The target is a HIT family protein from Bacillota: MTDNCEICRRIDMIKKGTNPYFVAELQTGYVVLGDHQFFKGYTLFLCKEHETELHFLPRAYEDLFLHEMSLVSQAVSDAFMAEKMNCELLGNGDAHLHWHLFPRRENDMPIAGPVWWLPKEKMFSNDNRPSPAELSNMKSALAAALKKVLLADENN

The starting design is an 88-residue minibinder: SEEDMEAFMELLKNSRNRAIAYVYLYRYYKENDPEEFAELQKAMDSDDEDDVEFFFRRLFRKDKKLALALLKKLQKRQKKQKEQEQKQ

Structure prediction before any mutation:
């Protein structure tokens, strides 16, 4: 475990059963809902390994991680009726590999553009934190969509 | 058993099954057996299918419980696929 990694800390919470945003465990990563839902359906896919670049993963691991990210993105799009998915692998704050999956819709921002044009105070406003009931509904919707996507992928 | 080993090797011809096996073993050996972790990494990096086959056949003999757990995991995935196809 890496002491200064927020992603590792969140994964430890999943392992302990104390992460309220946890949705599902895949082969290479954990699916969690974001704790601020300005873009409703905002989801993260956290790499199980504390690695900081895609190319540091062994090739087979990297390929499966990318494939699973794509499946999670499809599930998020289906569950939350996205018009477009924005999939971001950044890491300047927390270097541990994790994908941000934002369902986008027309007119979802004051100025049309990429997610990072949104001012931080709007993104991280307490108004965007889901209630426990909303969170439960979102988790169930994403889990159901993900089951369908994973099953279809196994068939082809 | 020898029949189980051959079933395992047949499933590993599929590239997705092999990737799942690699990820499963990577996570296990990194925490539990650094010497086998090094051998796994050599197999993952090899372009030679004989090296890959040697590694997995050795796994089945040396870490039989782990190999059988992985076999069961892969067989369960295959059975779910066939059951879903029949329901359609």
């Amino acid at each position: 475990m890496t002491d200064n990694c927020e992603i590792c800390r969140r994964i430890d919470m999943i392992k302990k059963g104390t992460n309220p945003y946890f949705v599902a465990e895949l082969q290479t990563g954990y699916v969690v809902l974001g704790d601020h839902q300005f873009f409703k359906g905002y989801t993260l896919f956290l790499c199980k390994e504390h690695e900081t670049e895609l190319h540091f993963l062994p090739r087979a691991y990297e390929d499966l991680f990318l494939h699973e990210m794509s499946l999670v993105s499809q599930a998020v799009s289906d569950a939350f009726m996205a018009e477009k998915m924005n999939c971001e692998l950044l890491g300047n704050g927390d270097a541990h590999l994790h994908w941000h999956l934002f369902p986008r819709r027309e007119n979802d921002m004051p100025i049309a553009g990429p997610v990072w044009w949104l001012p931080k105070e709007k993104m991280f406003s307490n108004d965007n934190r889901p209630s426990p009931a909303e969170l439960s509904n979102m988790k169930s919707a994403l889990a159901a969509a993900l089951k369908k996507v994973l099953l279809a992928d196994e068939n082809n | 058993s020898e029949e189980d080993m051959e079933a395992f090797m047949e499933l590993l011809k599929n590239s997705r099954n092999r990737a799942i096996a690699y990820v499963y073993l990577y996570r296990y050996y990194k925490e539990n057996d650094p010497e086998e972790f090094a051998e796994l990494q050599k197999a993952m990096d090899s372009d030679d299918e004989d090296d890959v086959e040697f590694f997995f056949r050795r796994l089945f003999r040396k870490d039989k419980k782990l190999a059988l757990a992985l076999l069961k995991k892969l067989q369960k995935r295959q059975k779910k696929q066939k059951e879903q196809e029949q329901k359609q």

The site spans target loop residues Gln27, Thr28, Lys48, Glu49 and Pro58, a helical stretch from Arg59 to His67, and the C-terminal helix around Glu154. Binder helix 2 covers much of this surface, helix 3 meets Pro58, and helix 5 lies against the target's C-terminal end. All structures and outcomes here are computed predictions, not laboratory measurements. Each variant is built on the incumbent, the best design so far, and compared with it.

## Position 81

What does Q81A do in binder helix 5?

Result: The modelled interaction gets stronger, and the change is kept. Binder Gln81 rests against target Glu154 and Asn155 and hydrogen-bonds to the Glu154 backbone. Alanine gives up that bond but still touches Glu154, which suggests that the bond does not repay the cost of holding a flexible polar side chain still.

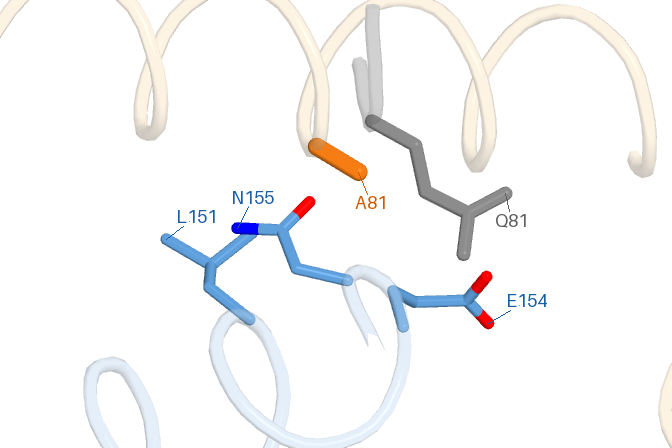
Q81A near target Leu151, Glu154 and Asn155, with the old side chain gray, the new one orange and target residues blue. The close-ups each come from a single predicted structure, whose polar contacts are dashed; the text counts only contacts that most of the models share.

## Positions 19 and 80

How does A19Q/K80R fare?

Result: This variant strengthens the modelled interaction and becomes the incumbent. Binder Gln19 reaches target Leu64, which alanine only grazes. Binder Lys80 just brushes target Leu151, whereas Arg80 forms a salt bridge with target Glu154, although binder Arg77 loses its own. Either change could account for the gain.

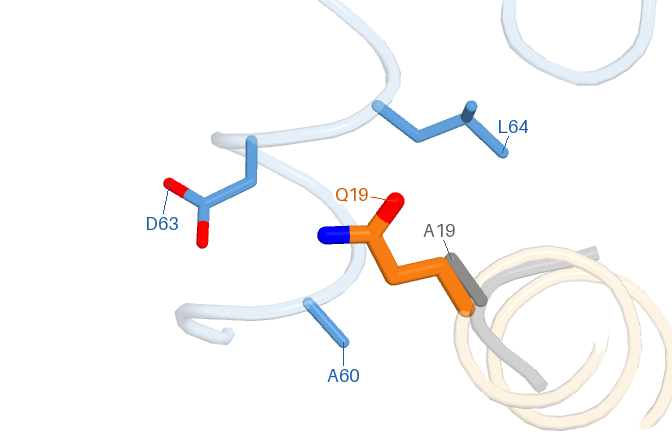
A19Q beside target Ala60, Asp63 and Leu64.

## Positions 73 and 84

What follows from K73Y/Q84G, both in helix 5?

Result: The modelled interaction gets weaker, so the incumbent stays. Binder Tyr73 keeps lysine's hydrogen bond to target Gln27 and adds packing there, while binder Arg77 regains its bridge to target Glu154. Gly84, however, loses glutamine's contact with target Asn155. That loss, or glycine's tendency to loosen helices, may outweigh the additions, though tyrosine could also contribute.

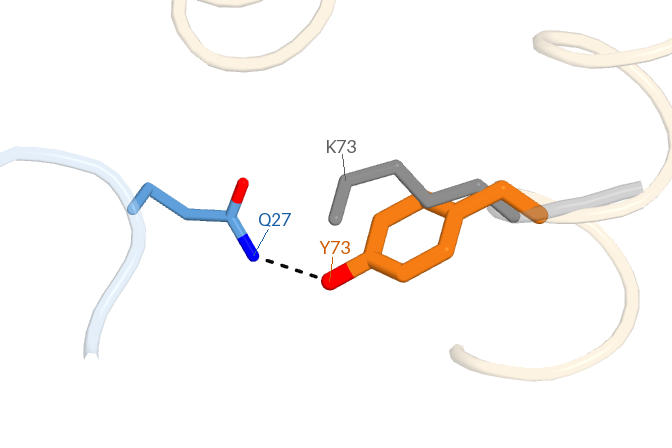
K73Y next to target Gln27.

## Position 23

Does the extra methyl group of V23I matter in helix 2?

Result: Yes, the modelled interaction is far weaker, and valine stays. Binder Val23 nestles among target Thr28, Tyr61 and Leu64. Isoleucine loses the Thr28 contact, and binder Tyr22 comes away from target Ala60. The space seems too tight for the larger side chain.

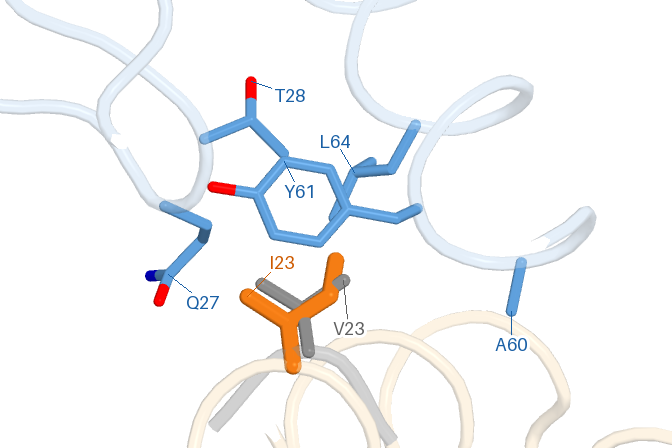
V23I among target Gln27, Thr28, Ala60, Tyr61 and Leu64.

## Positions 23, 30, 80 and 81

What happens with V23N/K30R/R80I/A81N?

Result: A far weaker modelled interaction rules this variant out. The prediction cannot place the binder reliably, so its new contacts are unknown. Asn23 brings a polar amide to a largely nonpolar spot, and Ile80 cannot replace arginine's bridge to target Glu154. Both are plausible causes, but neither is tested alone.

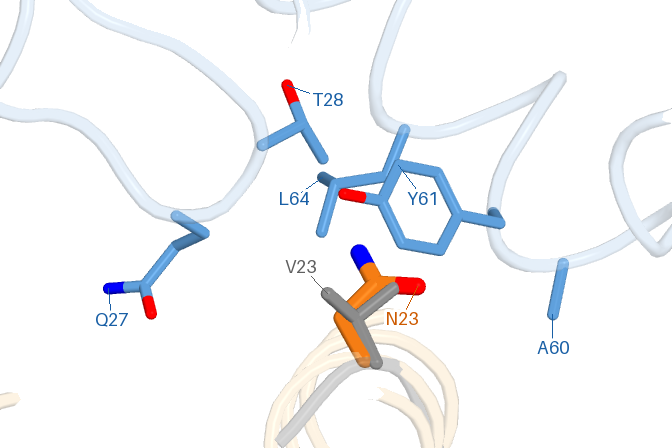
V23N, overlaid on the earlier design's pose, with target Thr28, Tyr61 and Leu64 among the residues shown.

## Positions 19, 22, 81 and 84

How does Q19N/Y22F/A81Y/Q84F compare?

Result: The modelled interaction is about the same, and the incumbent stands. Binder residue 19 shifts from target Leu64 to Ala60, and residue 84 from target Asn155 to Leu151. Binder Phe22 still meets Ala60, and Tyr81 lies against target Glu154 and Asn155, as the incumbent's alanine does. These positions appear tolerant, unless gains and losses cancel.

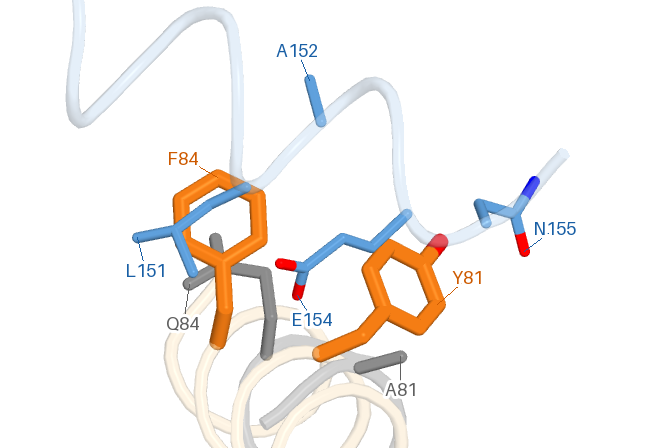
A81Y/Q84F alongside target Leu151, Ala152, Glu154 and Asn155.

## Position 20

What comes of I20L, which exchanges isomers in helix 2?

Result: The modelled interaction gets much weaker, and the change is dropped. Like Ile20, binder Leu20 touches target Gln27, and it also reaches target Leu64. The contacts do not explain the decline, though side-chain shape may matter.

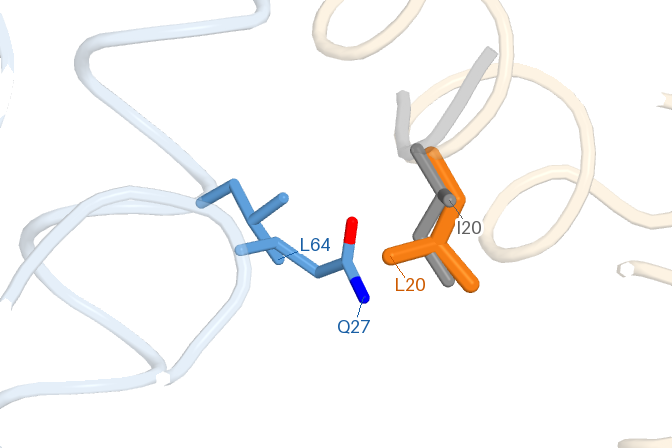
I20L with target Gln27 and Leu64.

## Position 80

What is the effect of R80Y?

Result: It weakens the modelled interaction, so arginine remains. Binder Tyr80 leans on target Leu151, and the salt bridge to target Glu154 is gone. A positive charge seems to suit this acidic stretch better than an aromatic ring.

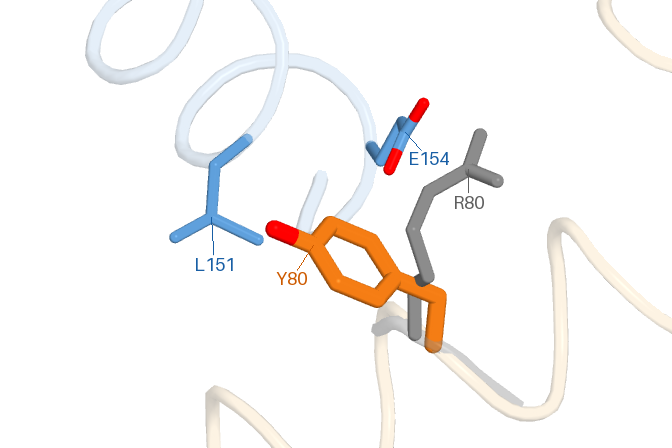
R80Y near target Leu151 and Glu154.

## Positions 30 and 80

Where does K30R/R80Q lead?

Result: The modelled interaction comes out weaker, and neither change is kept. Binder Arg30 retains lysine's salt bridge to target Glu49 and also pairs with target Glu51, but neutral Gln80 hardly reaches target Glu154. As with R80Y, losing the Arg80 bridge is a likely cost.

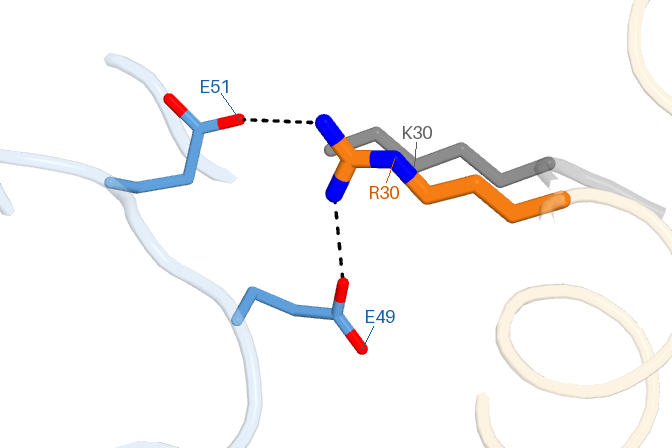
K30R beside target Glu49 and Glu51.

## Positions 16 and 20

How does the design respond to R16K/I20V in helix 2?

Result: The modelled interaction weakens sharply, leaving the incumbent in place. Binder Arg16 lies against target Leu64 and His67 and hydrogen-bonds to the histidine. Lys16 instead touches target Asn156 and engages target Asp153 through a salt bridge and a hydrogen bond to its backbone. Binder Val20 still meets target Gln27, and binder Arg77 gains a bridge to target Glu154. Leaving His67, shrinking residue 20, or both may be responsible.

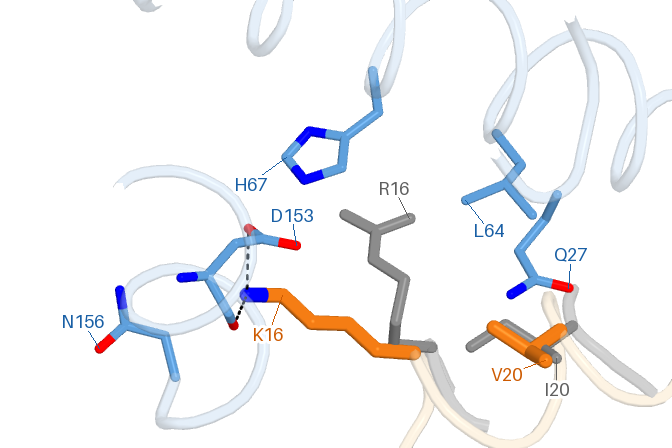
R16K/I20V with target Gln27, Leu64, His67, Asp153 and Asn156.

## Positions 36 and 85

What does E36M/E85K do?

Result: The modelled interaction gets stronger, and both changes carry forward. Binder Lys85 settles against target Asn155, which glutamate only skims, while Met36 in helix 3, like its predecessor, makes no lasting target contact. Replacing negative charge with positive near the target's acidic C-terminal end may help, though the changes are not separated.

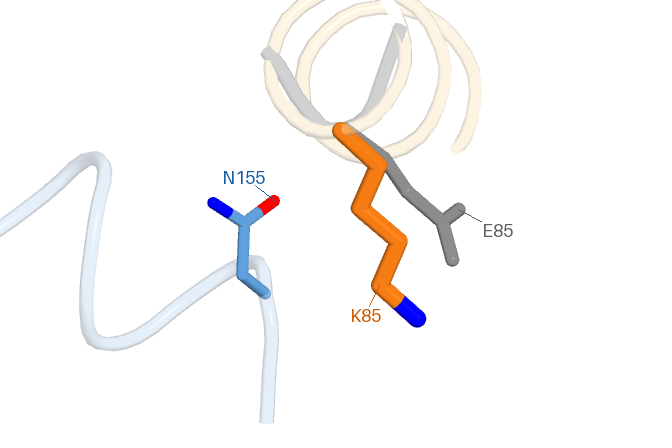
E85K next to target Asn155.

## Positions 15, 45, 52 and 55

How does S15I/D45N/V52A/F55L turn out?

Result: With a stronger modelled interaction, it becomes the incumbent. In binder helix 3, Asp45 has no stable partner, but Asn45 rests on target Pro58 and hydrogen-bonds to the backbone of target Arg59. Binder Met44 gains packing and a backbone-to-backbone hydrogen bond with target Ala60. Binder Arg27 trades its packing against like-charged target Lys48 for a hydrogen bond to that residue's backbone. Positions 15, 52 and 55 stay off the interface, so D45N is the likeliest contributor, although the others could act through the fold.

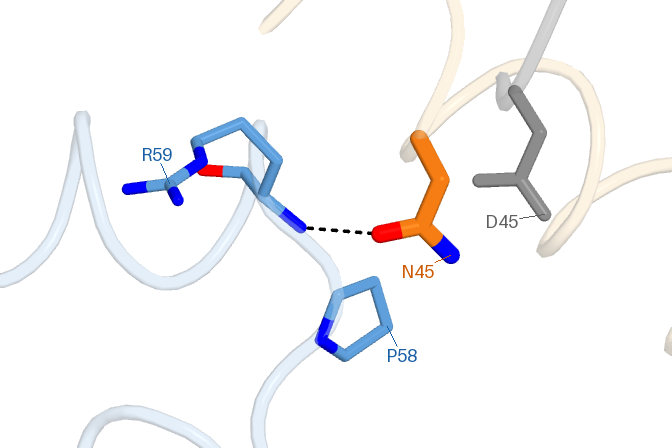
D45N beside target Pro58 and Arg59.

## Positions 3 and 83

Does E3S/E83A make a difference?

Result: The modelled interaction is essentially unchanged, and the variant is set aside. Neither binder position, in helices 1 and 5, steadily touches the target before or after. Simply removing negative charge is apparently not enough.

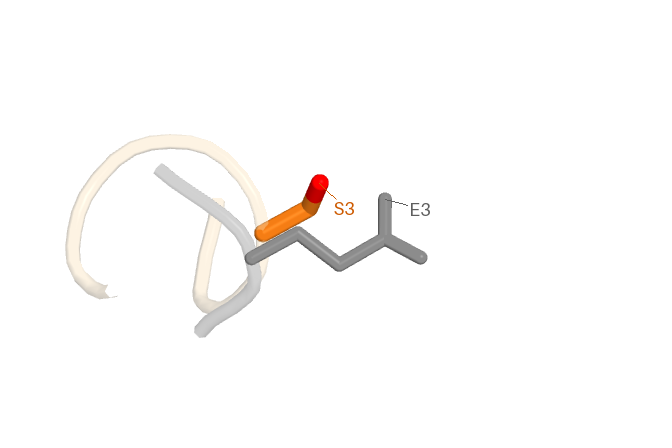
E3S, with no target residue close enough to draw.

## Positions 22 and 66

What about Y22L/L66T?

Result: The modelled interaction gets weaker, so both changes are discarded. Binder Leu22 keeps tyrosine's contact with target Ala60, and position 66 in helix 5 remains off the interface. Binder Arg27 loses its backbone hydrogen bond and again crowds target Lys48, while binder Gln84 leaves target Asn155. The cause could be the missing ring or a fold unsettled by threonine.

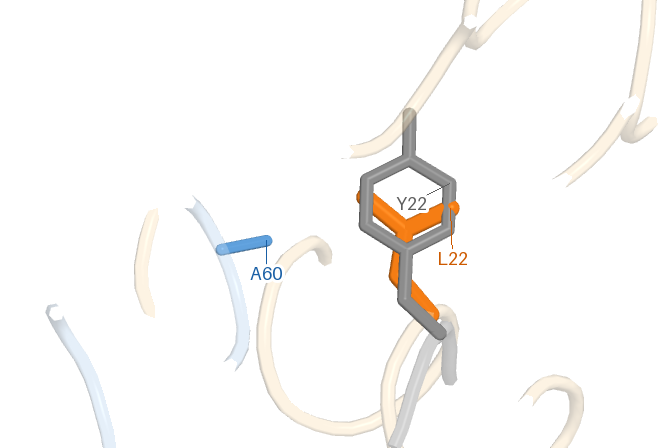
Y22L near target Ala60.

## Position 34

What does P34A do in helix 3?

Result: The modelled interaction holds about level, and proline stays. Neither residue has a steady target contact. Binder Arg27 shifts at target Lys48 just as in the previous variant, suggesting that this rearrangement alone matters little.

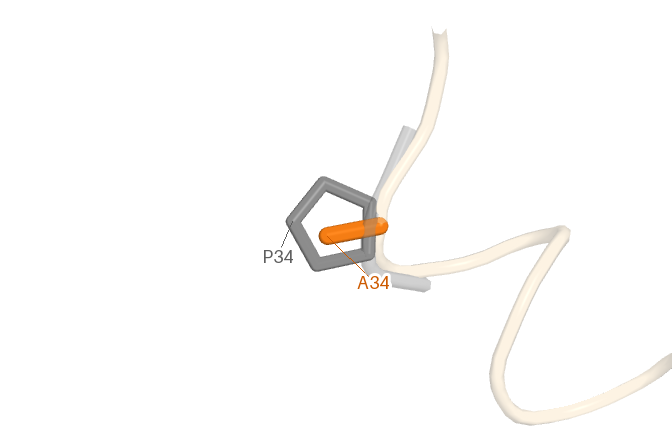
P34A, with no target residue within drawing range.

## What the target wants

The best design carries S15I/A19Q/E36M/D45N/V52A/F55L/K80R/Q81A/E85K. Its interface is confidently predicted, and its modelled interaction is far stronger than the starting design's.

Its sequence is: SEEDMEAFMELLKNIRNRQIAYVYLYRYYKENDPEMFAELQKAMNSDDEDDAEFLFRRLFRKDKKLALALLKKLQKRQKRAKEQKQKQ

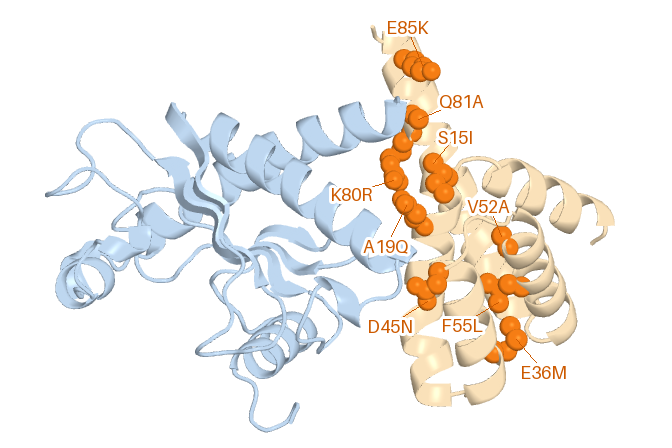
The final complex, with the target pale blue, the binder pale orange and side chains that differ from the start as orange spheres.

The predictions favor a closely fitted binder helix 2, with Val23 against target Thr28, Tyr61 and Leu64, and Ile20 against target Gln27. Even the conservative changes V23I and I20L are very costly. Binder Arg16 at target His67 and an aromatic residue 22 at target Ala60 also appear preferable, though that evidence comes from combined changes. Binder Tyr26, never varied, covers target Pro58 and Tyr61, while binder Arg27 and Lys30 pair with target Glu49.

Around this core, the favored designs place binder Met44 and a neutral, hydrogen-bonding Asn45 along target Pro58 to Ala60. In helix 5 they combine Ala81 with positive side chains facing target Glu154 and Asn155, notably Arg80 and probably Lys85. The predictions argue against reshaping binder positions 20 and 23, removing the charge at 80 and, less certainly, putting glycine at 84. An added contact alone does not ensure a stronger modelled interaction.